User: The target is an HTH LytTR-type domain-containing protein from Eubacteriales, possibly a single domain of it: MMVDMNVGYLPIVTKACTTRVRISDVMMISRNYRKLEIKAESGDFQYYEKLDNIAGCLGRQFYRCSDGIIINFEKVECMKQQSITFSNGCRVELGRDCYLKARKAFTQYLNEQFQQYFR
The starting design is a 93-residue minibinder: VNPNDANVTPERLLSFLRLLHRRFELEDEVKEDAEVLVDSKDPRFLAQIFFDAILQKYGRGGRAGEVISRGLEALDNGVAVKEVMERVERYLQ

The predicted pose of the binder on its target:
Amino acid sequence: MMVDMNVGYLPIVTKACTTRVRISDVMMISRNYRKLEIKAESGDFQYYEKLDNIAGCLGRQFYRCSDGIIINFEKVECMKQQSITFSNGCRVELGRDCYLKARKAFTQYLNEQFQQYFR
Amino acid sequence: VNPNDANVTPERLLSFLRLLHRRFELEDEVKEDAEVLVDSKDPRFLAQIFFDAILQKYGRGGRAGEVISRGLEALDNGVAVKEVMERVERYLQ
Repeated sequence: MMVDMNVGYLPIVTKACTTRVRISDVMMISRNYRKLEIKAESGDFQYYEKLDNIAGCLGRQFYRCSDGIIINFEKVECMKQQSITFSNGCRVELGRDCYLKARKAFTQYLNEQFQQYFR
Repeated sequence: VNPNDANVTPERLLSFLRLLHRRFELEDEVKEDAEVLVDSKDPRFLAQIFFDAILQKYGRGGRAGEVISRGLEALDNGVAVKEVMERVERYLQ
């Protein structure tokens, strides 16, 4: 029996603690030099890790709009004016190119979900 | 771990990282994080963390900035971590 890979966690190890973050709770992941900054419903986390090391374990709802930014479309409430509002009300502004790519991909993601209703 | 880096022990790596922490007055947090990560993370990645921290603090200019920038470039291009550590240690003597 195969384990469902979409219910996983990200392990976080720092001097202060060893903990984990449920992947489905993650809203956005960004890279700041050698640290990842994770914005999740459970809180914000920073730790040393390569984005490429974790990108492969994220589900289809995650979209990488730049070298250093991954967005969870299931947590996006709205995109407008170069900003994303997440389900918890948090708002982040993106650079223009990152925003345009993310908005196009989000539109496609929503269209695909809508089409599933007619199947 | 890259096979070229398999001979970098945690102890050897920590000796180098502590030298960098001391010489460049890096934040204690970066050293303390490395101390808990040294047995589980790629030595190349830990060295890159410290080189980036130095460049963030002091910039890429100047003699030290040039040495650390070249070391970081060498790490990024796959030069063995042991060789890069030895180059930097020799320069810092």
Where do they meet?

Advisor: The site comprises the target's strand residues V13, T14, K35, Y48, E49 and K50 and its loop residues K15, Y33 and R34. The binder approaches with helices 2 and 3 and the loop between them. Every structure and binding effect described here is a computational prediction, not a measurement.

User: With the starting design as the baseline, what does D33Q do to the binder?

Advisor: It brings a predicted loss. D33, on helix 2, hydrogen-bonds to the backbone of the target's K15 and rests against the target's Y48. Glutamine is longer and neutral, so it may suit that bond less well. The variant has no reliable pose from which to read new contacts.

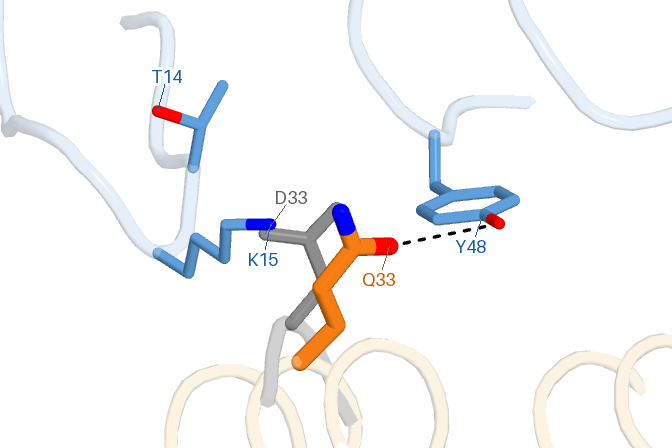
D33Q is shown near the target's T14, K15 and Y48, with the old side chain gray, the new one orange and target residues blue. Throughout, dashed lines are the polar contacts of just the one model drawn; the text follows the consensus of the predictions, so the two can differ.

User: And E29Y+D33Q+Q56F?

Advisor: Predicted affinity decreases, and the binder's placement is uncertain. Besides altering D33, this removes the charge that helix 2's E29 uses in a salt bridge with the target's K35, and replaces helix 3's Q56, which lies against the target's Y33. D33Q is unfavorable alone, so the other changes cannot be judged.

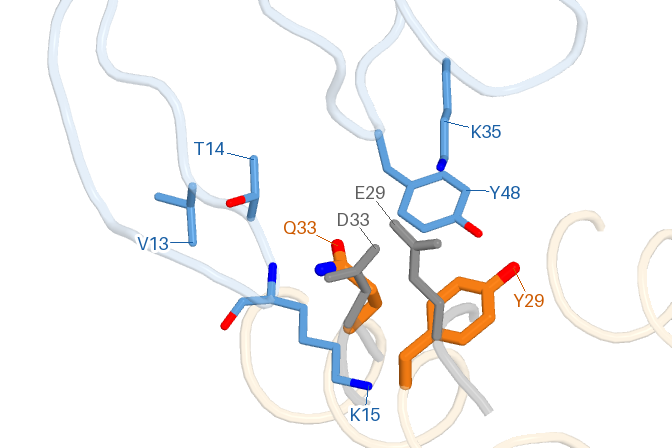
D33Q and E29Y appear with the target's V13, T14, K15, K35 and Y48.

User: What about E32D+Q48D?

Advisor: This pair gives a predicted gain and becomes the baseline. On helix 2, D32 keeps E32's contact with the target's K15. On helix 3, Q48 only leans on the target's R34, whereas D48 also forms a salt bridge with it. Elsewhere, the binder's D33 picks up the target's T14, and its L37 loses the target's Y48. The new charge pair is a plausible cause, though neither change is tested alone.

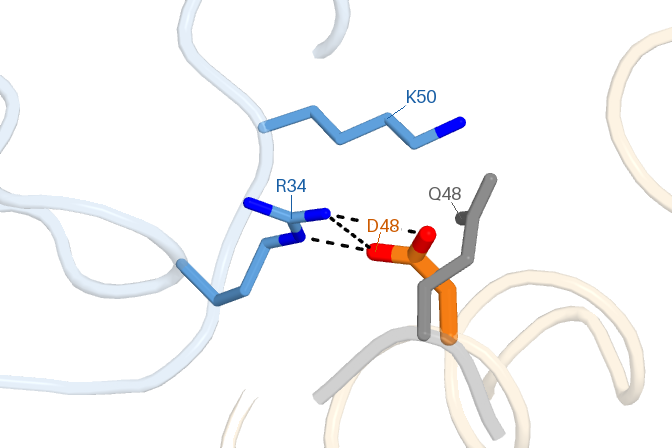
Q48D is drawn with the target's R34 and K50.

User: How does F45W fare?

Advisor: It is expected to hurt badly. F45, on helix 3, nestles against the target's Y48, E49 and K50. Tryptophan is also aromatic, but its larger ring system may not fit there, and no dependable pose emerges.

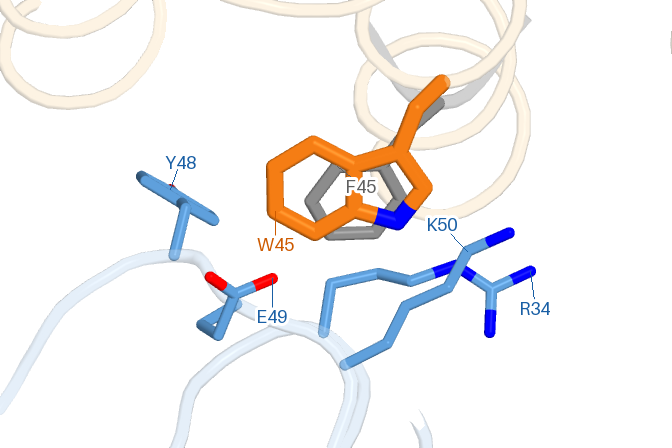
F45W is shown among the target's R34, Y48, E49 and K50.

User: And D33H+F45Y?

Advisor: The result is a large predicted loss, with the pose unresolved. Histidine removes the carboxylate that bonds to the backbone of the target's K15, while tyrosine adds a hydroxyl to the ring beside the target's Y48, E49 and K50. Either could be responsible.

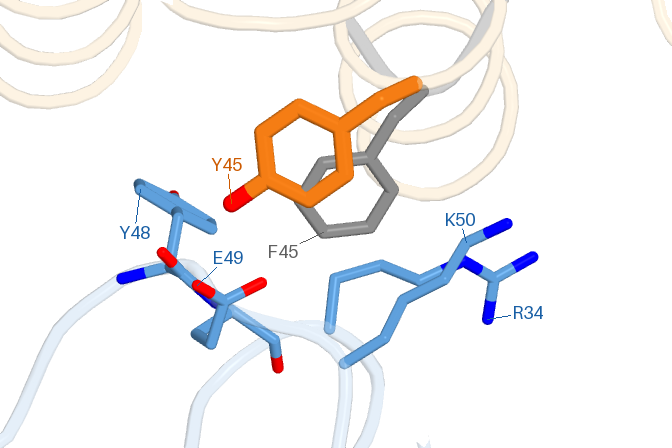
F45Y, laid onto the earlier design's pose, appears with the target's R34, Y48, E49 and K50.

User: What happens with D33F+D48E?

Advisor: Predicted affinity falls, and the model cannot place the binder with confidence. Phenylalanine's side chain cannot make D33's hydrogen bond. Glutamate keeps the charge facing the target's R34 but carries it farther out, which may disturb that pairing.

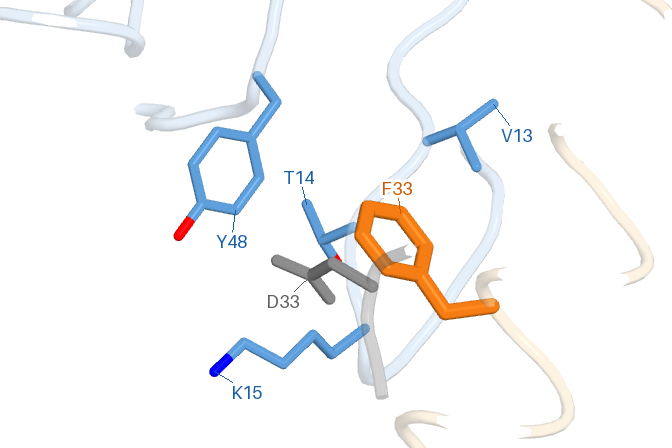
D33F is drawn beside the target's V13, T14, K15 and Y48.

User: What about Q56E?

Advisor: This change is expected to hurt. Glutamate has nearly glutamine's shape, which suggests that negative charge is unwelcome at this spot beside the target's Y33. The pose is too uncertain to confirm that.

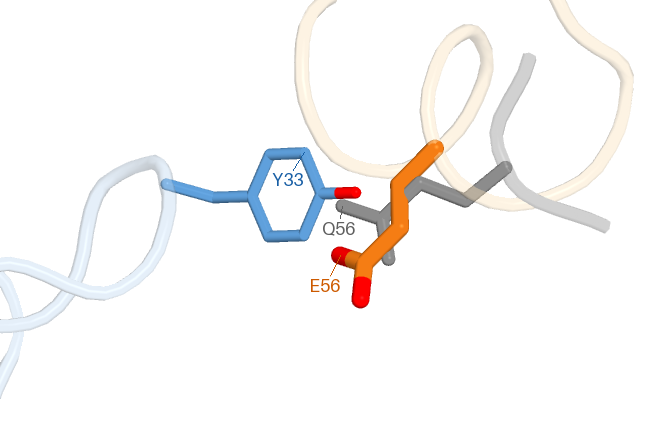
Q56E is shown with the target's Y33.

User: And D33F+F45N?

Advisor: Predicted affinity drops sharply, leaving no trustworthy pose. The binder gives up both D33's hydrogen-bonding group and the ring that covers the target's Y48, E49 and K50. A small, polar asparagine probably cannot replace that surface, although the two effects are not separated.

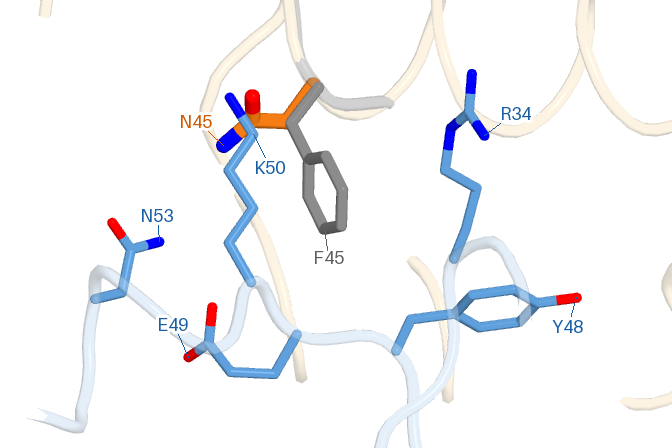
F45N, laid onto the earlier design's pose, appears with the target's R34, Y48, E49, K50 and N53.

User: How about Q56N?

Advisor: It produces a predicted loss. Asparagine still touches the target's Y33, so the contacts do not explain the result. Its shorter side chain may simply cover the ring less well.

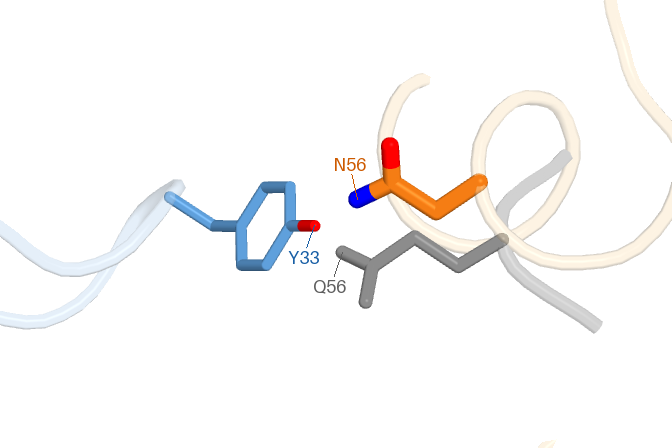
Q56N is drawn next to the target's Y33.

User: What does E29T+V36Y+I49V do?

Advisor: The combination is expected to hurt, and its pose is unclear. Threonine cannot keep E29's salt bridge to the target's K35. Tyrosine adds bulk where helix 2's V36 meets the target's T14 and K15, and valine trims helix 3's I49, which touches the target's R34 and Y48. Any of these might contribute.

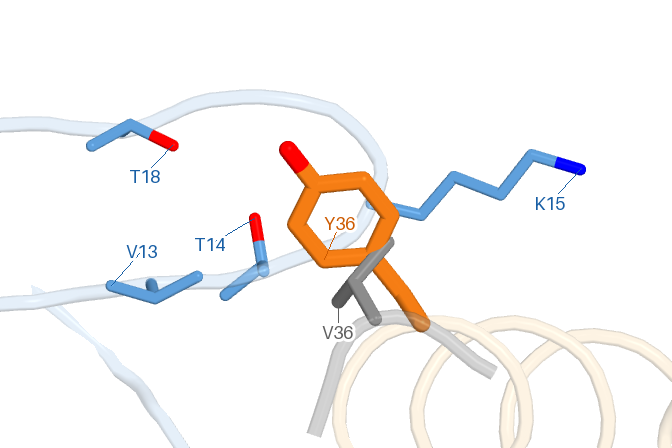
V36Y is shown with the target's V13, T14, K15 and T18.

User: And D48Y+Q56E+L72I?

Advisor: A large predicted loss follows, without a settled pose. Tyrosine removes the charge that D48 pairs with the target's R34, and Q56E is already unfavorable alone. L72, on helix 4, only grazes R34, so its replacement seems a less likely cause.

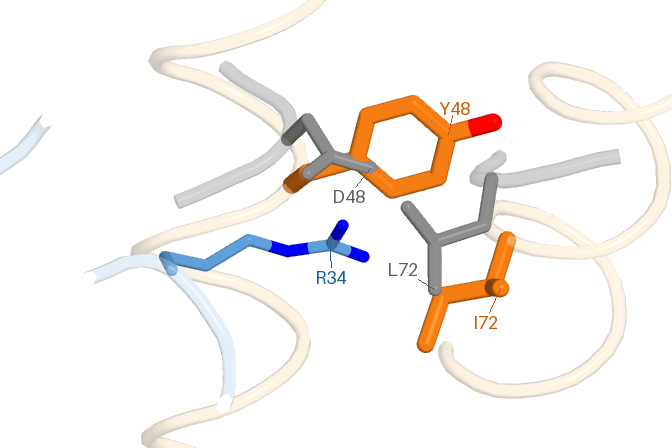
D48Y and L72I appear around the target's R34.

User: What about D33W+F45Q+D52L?

Advisor: Predicted affinity decreases steeply, and no pose is reliable. Bulky tryptophan replaces the aspartate bonded to the backbone of the target's K15, glutamine replaces the F45 ring, and leucine removes the charge with which helix 3's D52 binds the target's R34. Their individual costs are unknown.

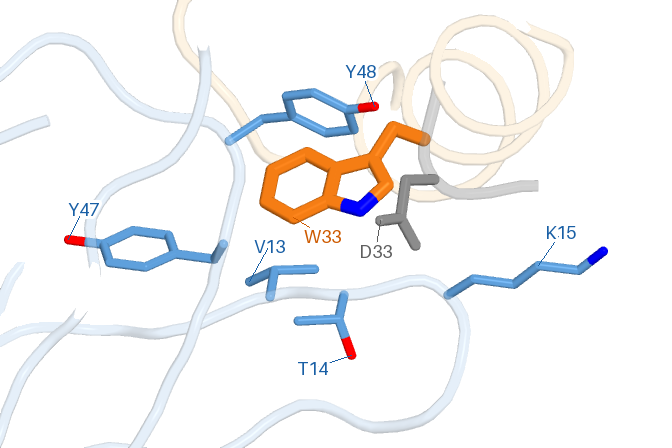
D33W is drawn with the target's V13, T14, K15, Y47 and Y48.

User: How does L37F do?

Advisor: It is expected to hurt considerably. L37, on helix 2, makes a hydrophobic contact with the target's V13. Phenylalanine is also hydrophobic, so its larger, rigid shape is the likelier problem, though the variant cannot be positioned reliably.

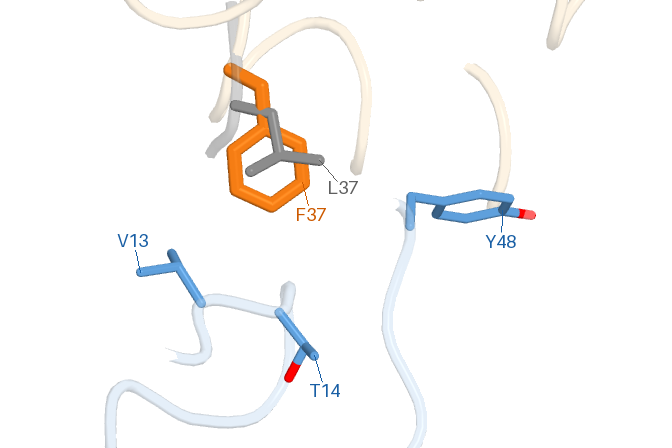
L37F is shown near the target's V13, T14 and Y48.

User: And I49Y?

Advisor: That gives a large predicted loss. The binder's I49 fits against the target's R34 and Y48, both of which other binder residues also contact. A tyrosine may crowd this shared area, but there is no convincing pose to show it.

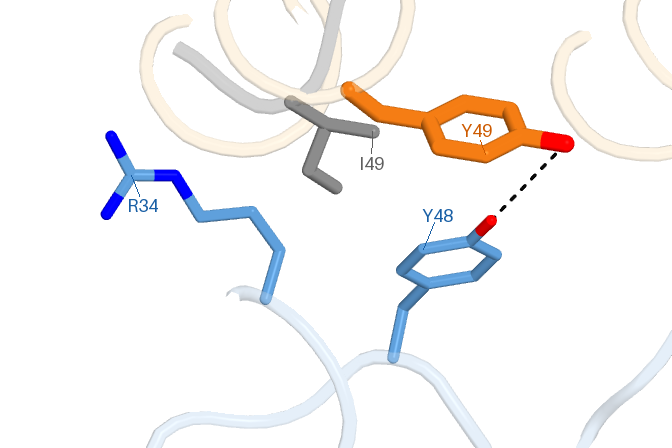
I49Y appears with the target's R34 and Y48.

User: What happens with D33F+D42N+Y58H?

Advisor: Predicted affinity falls a long way, and the placement is uncertain. Neither the binder's loop residue D42 nor helix 3's Y58 has a lasting target contact. Losing D33's hydrogen bond is the most direct explanation, though the other changes could affect the binder's own fold.

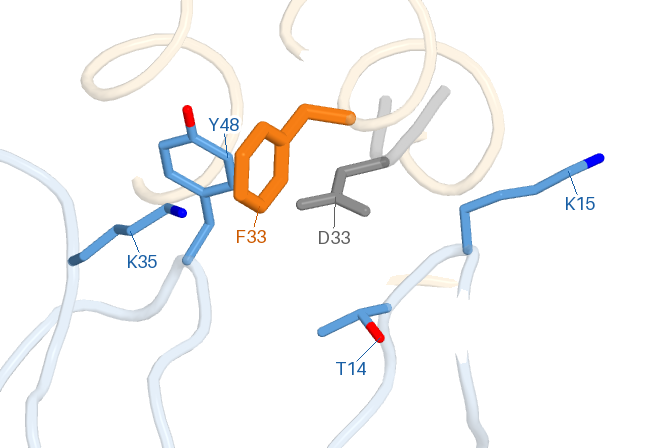
D33F, laid onto the earlier design's pose, is shown with the target's T14, K15, K35 and Y48.

User: What about Q56R?

Advisor: It brings a large predicted gain and becomes the baseline, on top of E32D+Q48D. Like glutamine, arginine lies against the target's Y33, so the contacts alone do not account for the gain. Its long side chain and flat, positive tip can stack on an aromatic ring in a cation–π interaction. That inference also fits the losses with shorter asparagine and negative glutamate.

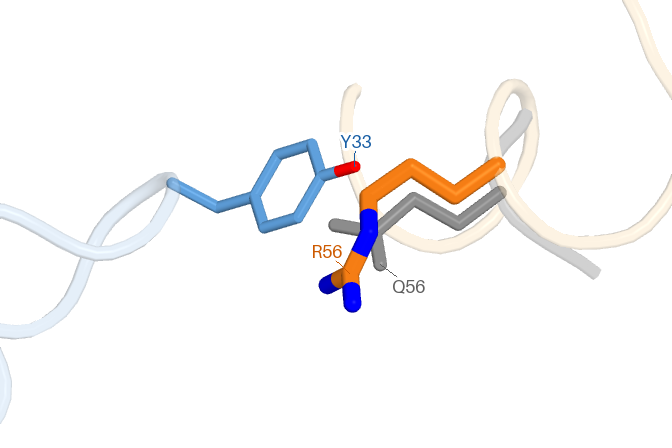
Q56R is drawn beside the target's Y33.

User: And R56D?

Advisor: Predicted affinity decreases greatly, and the pose becomes unreliable. Aspartate is both short and negative, so it probably gives up what arginine offers the target's Y33, in keeping with the other single changes here.

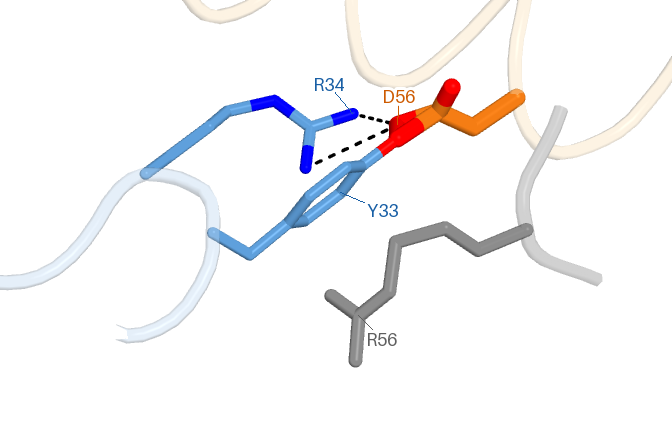
R56D is shown with the target's Y33 and R34.

User: What does D48E do by itself?

Advisor: It causes a large predicted loss. Glutamate retains the salt bridge with the target's R34 but loses aspartate's close packing against that residue. Charge alone is apparently not enough, and the extra methylene may spoil the fit.

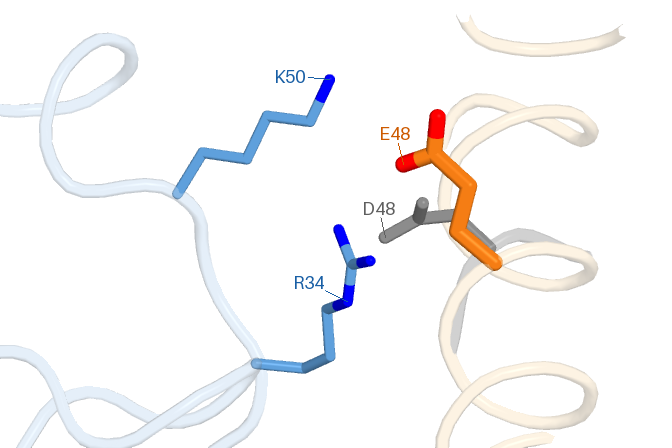
D48E appears with the target's R34 and K50.

User: How about L72M+E73S+D76E?

Advisor: These changes are expected to help, and they are carried into the baseline. All lie on helix 4. M72 only brushes the target's R34, as leucine does, and positions 73 and 76 make no persistent target contact before or after. The contacts do not explain the gain, and no single change can be credited.

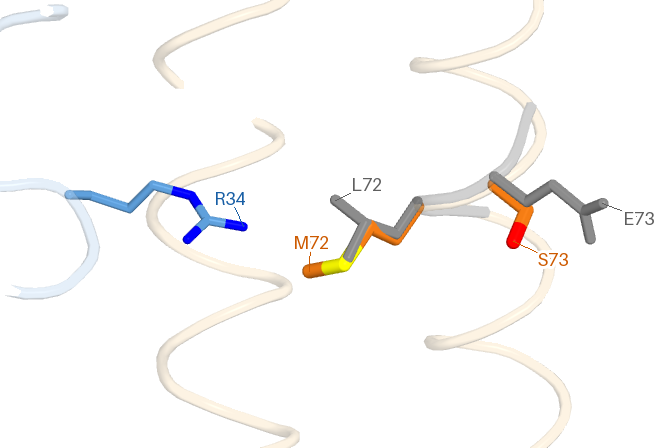
L72M and E73S are drawn with the target's R34.

User: Which design is best overall, and what does this target want from a binder?

Advisor: The best carries E32D+Q48D+Q56R+L72M+E73S+D76E, with a confidently modelled interface and a large predicted gain over the start: VNPNDANVTPERLLSFLRLLHRRFELEDEVKDDAEVLVDSKDPRFLADIFFDAILRKYGRGGRAGEVISRGMSALENGVAVKEVMERVERYLQ

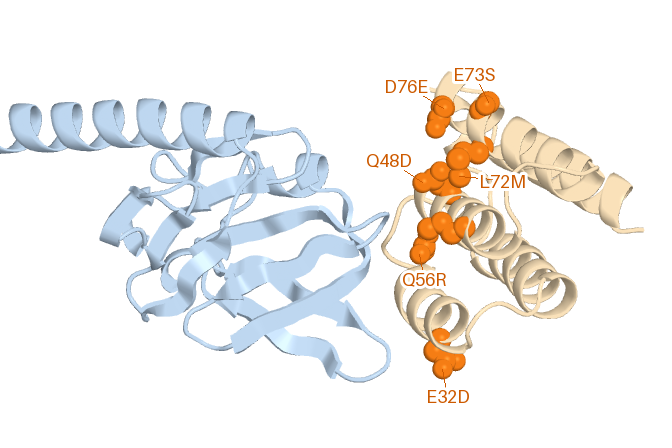
The whole final complex shows the target in pale blue, the binder in pale orange and the side chains that differ from the start as orange spheres.

On helix 3, the predictions favor short acidic side chains, D48 and D52, paired with the target's R34, and a long, positive R56 against the target's Y33. The binder's F45 and I49 supply hydrophobic contact with the target's R34 and Y48, with F45 also reaching E49 and K50.

On helix 2, they favor D33 for its hydrogen bond to the backbone of the target's K15, and aliphatic L37 against the target's V13. The binder's D32 and V36 also meet K15, while its E29 pairs with the target's K35 and hydrogen-bonds to the target's Y48. In the loop, the binder's K41 pairs with the target's E49. The evidence for E29, D32, V36 and D52 is weaker because none is changed alone, and K41 is never varied.

The predictions argue against larger aromatic side chains at binder positions 37, 45 and 49, replacing D33, lengthening D48, and putting a short or acidic residue at 56. Keeping the same general chemistry is not enough at this site, where side-chain length and shape appear to matter too.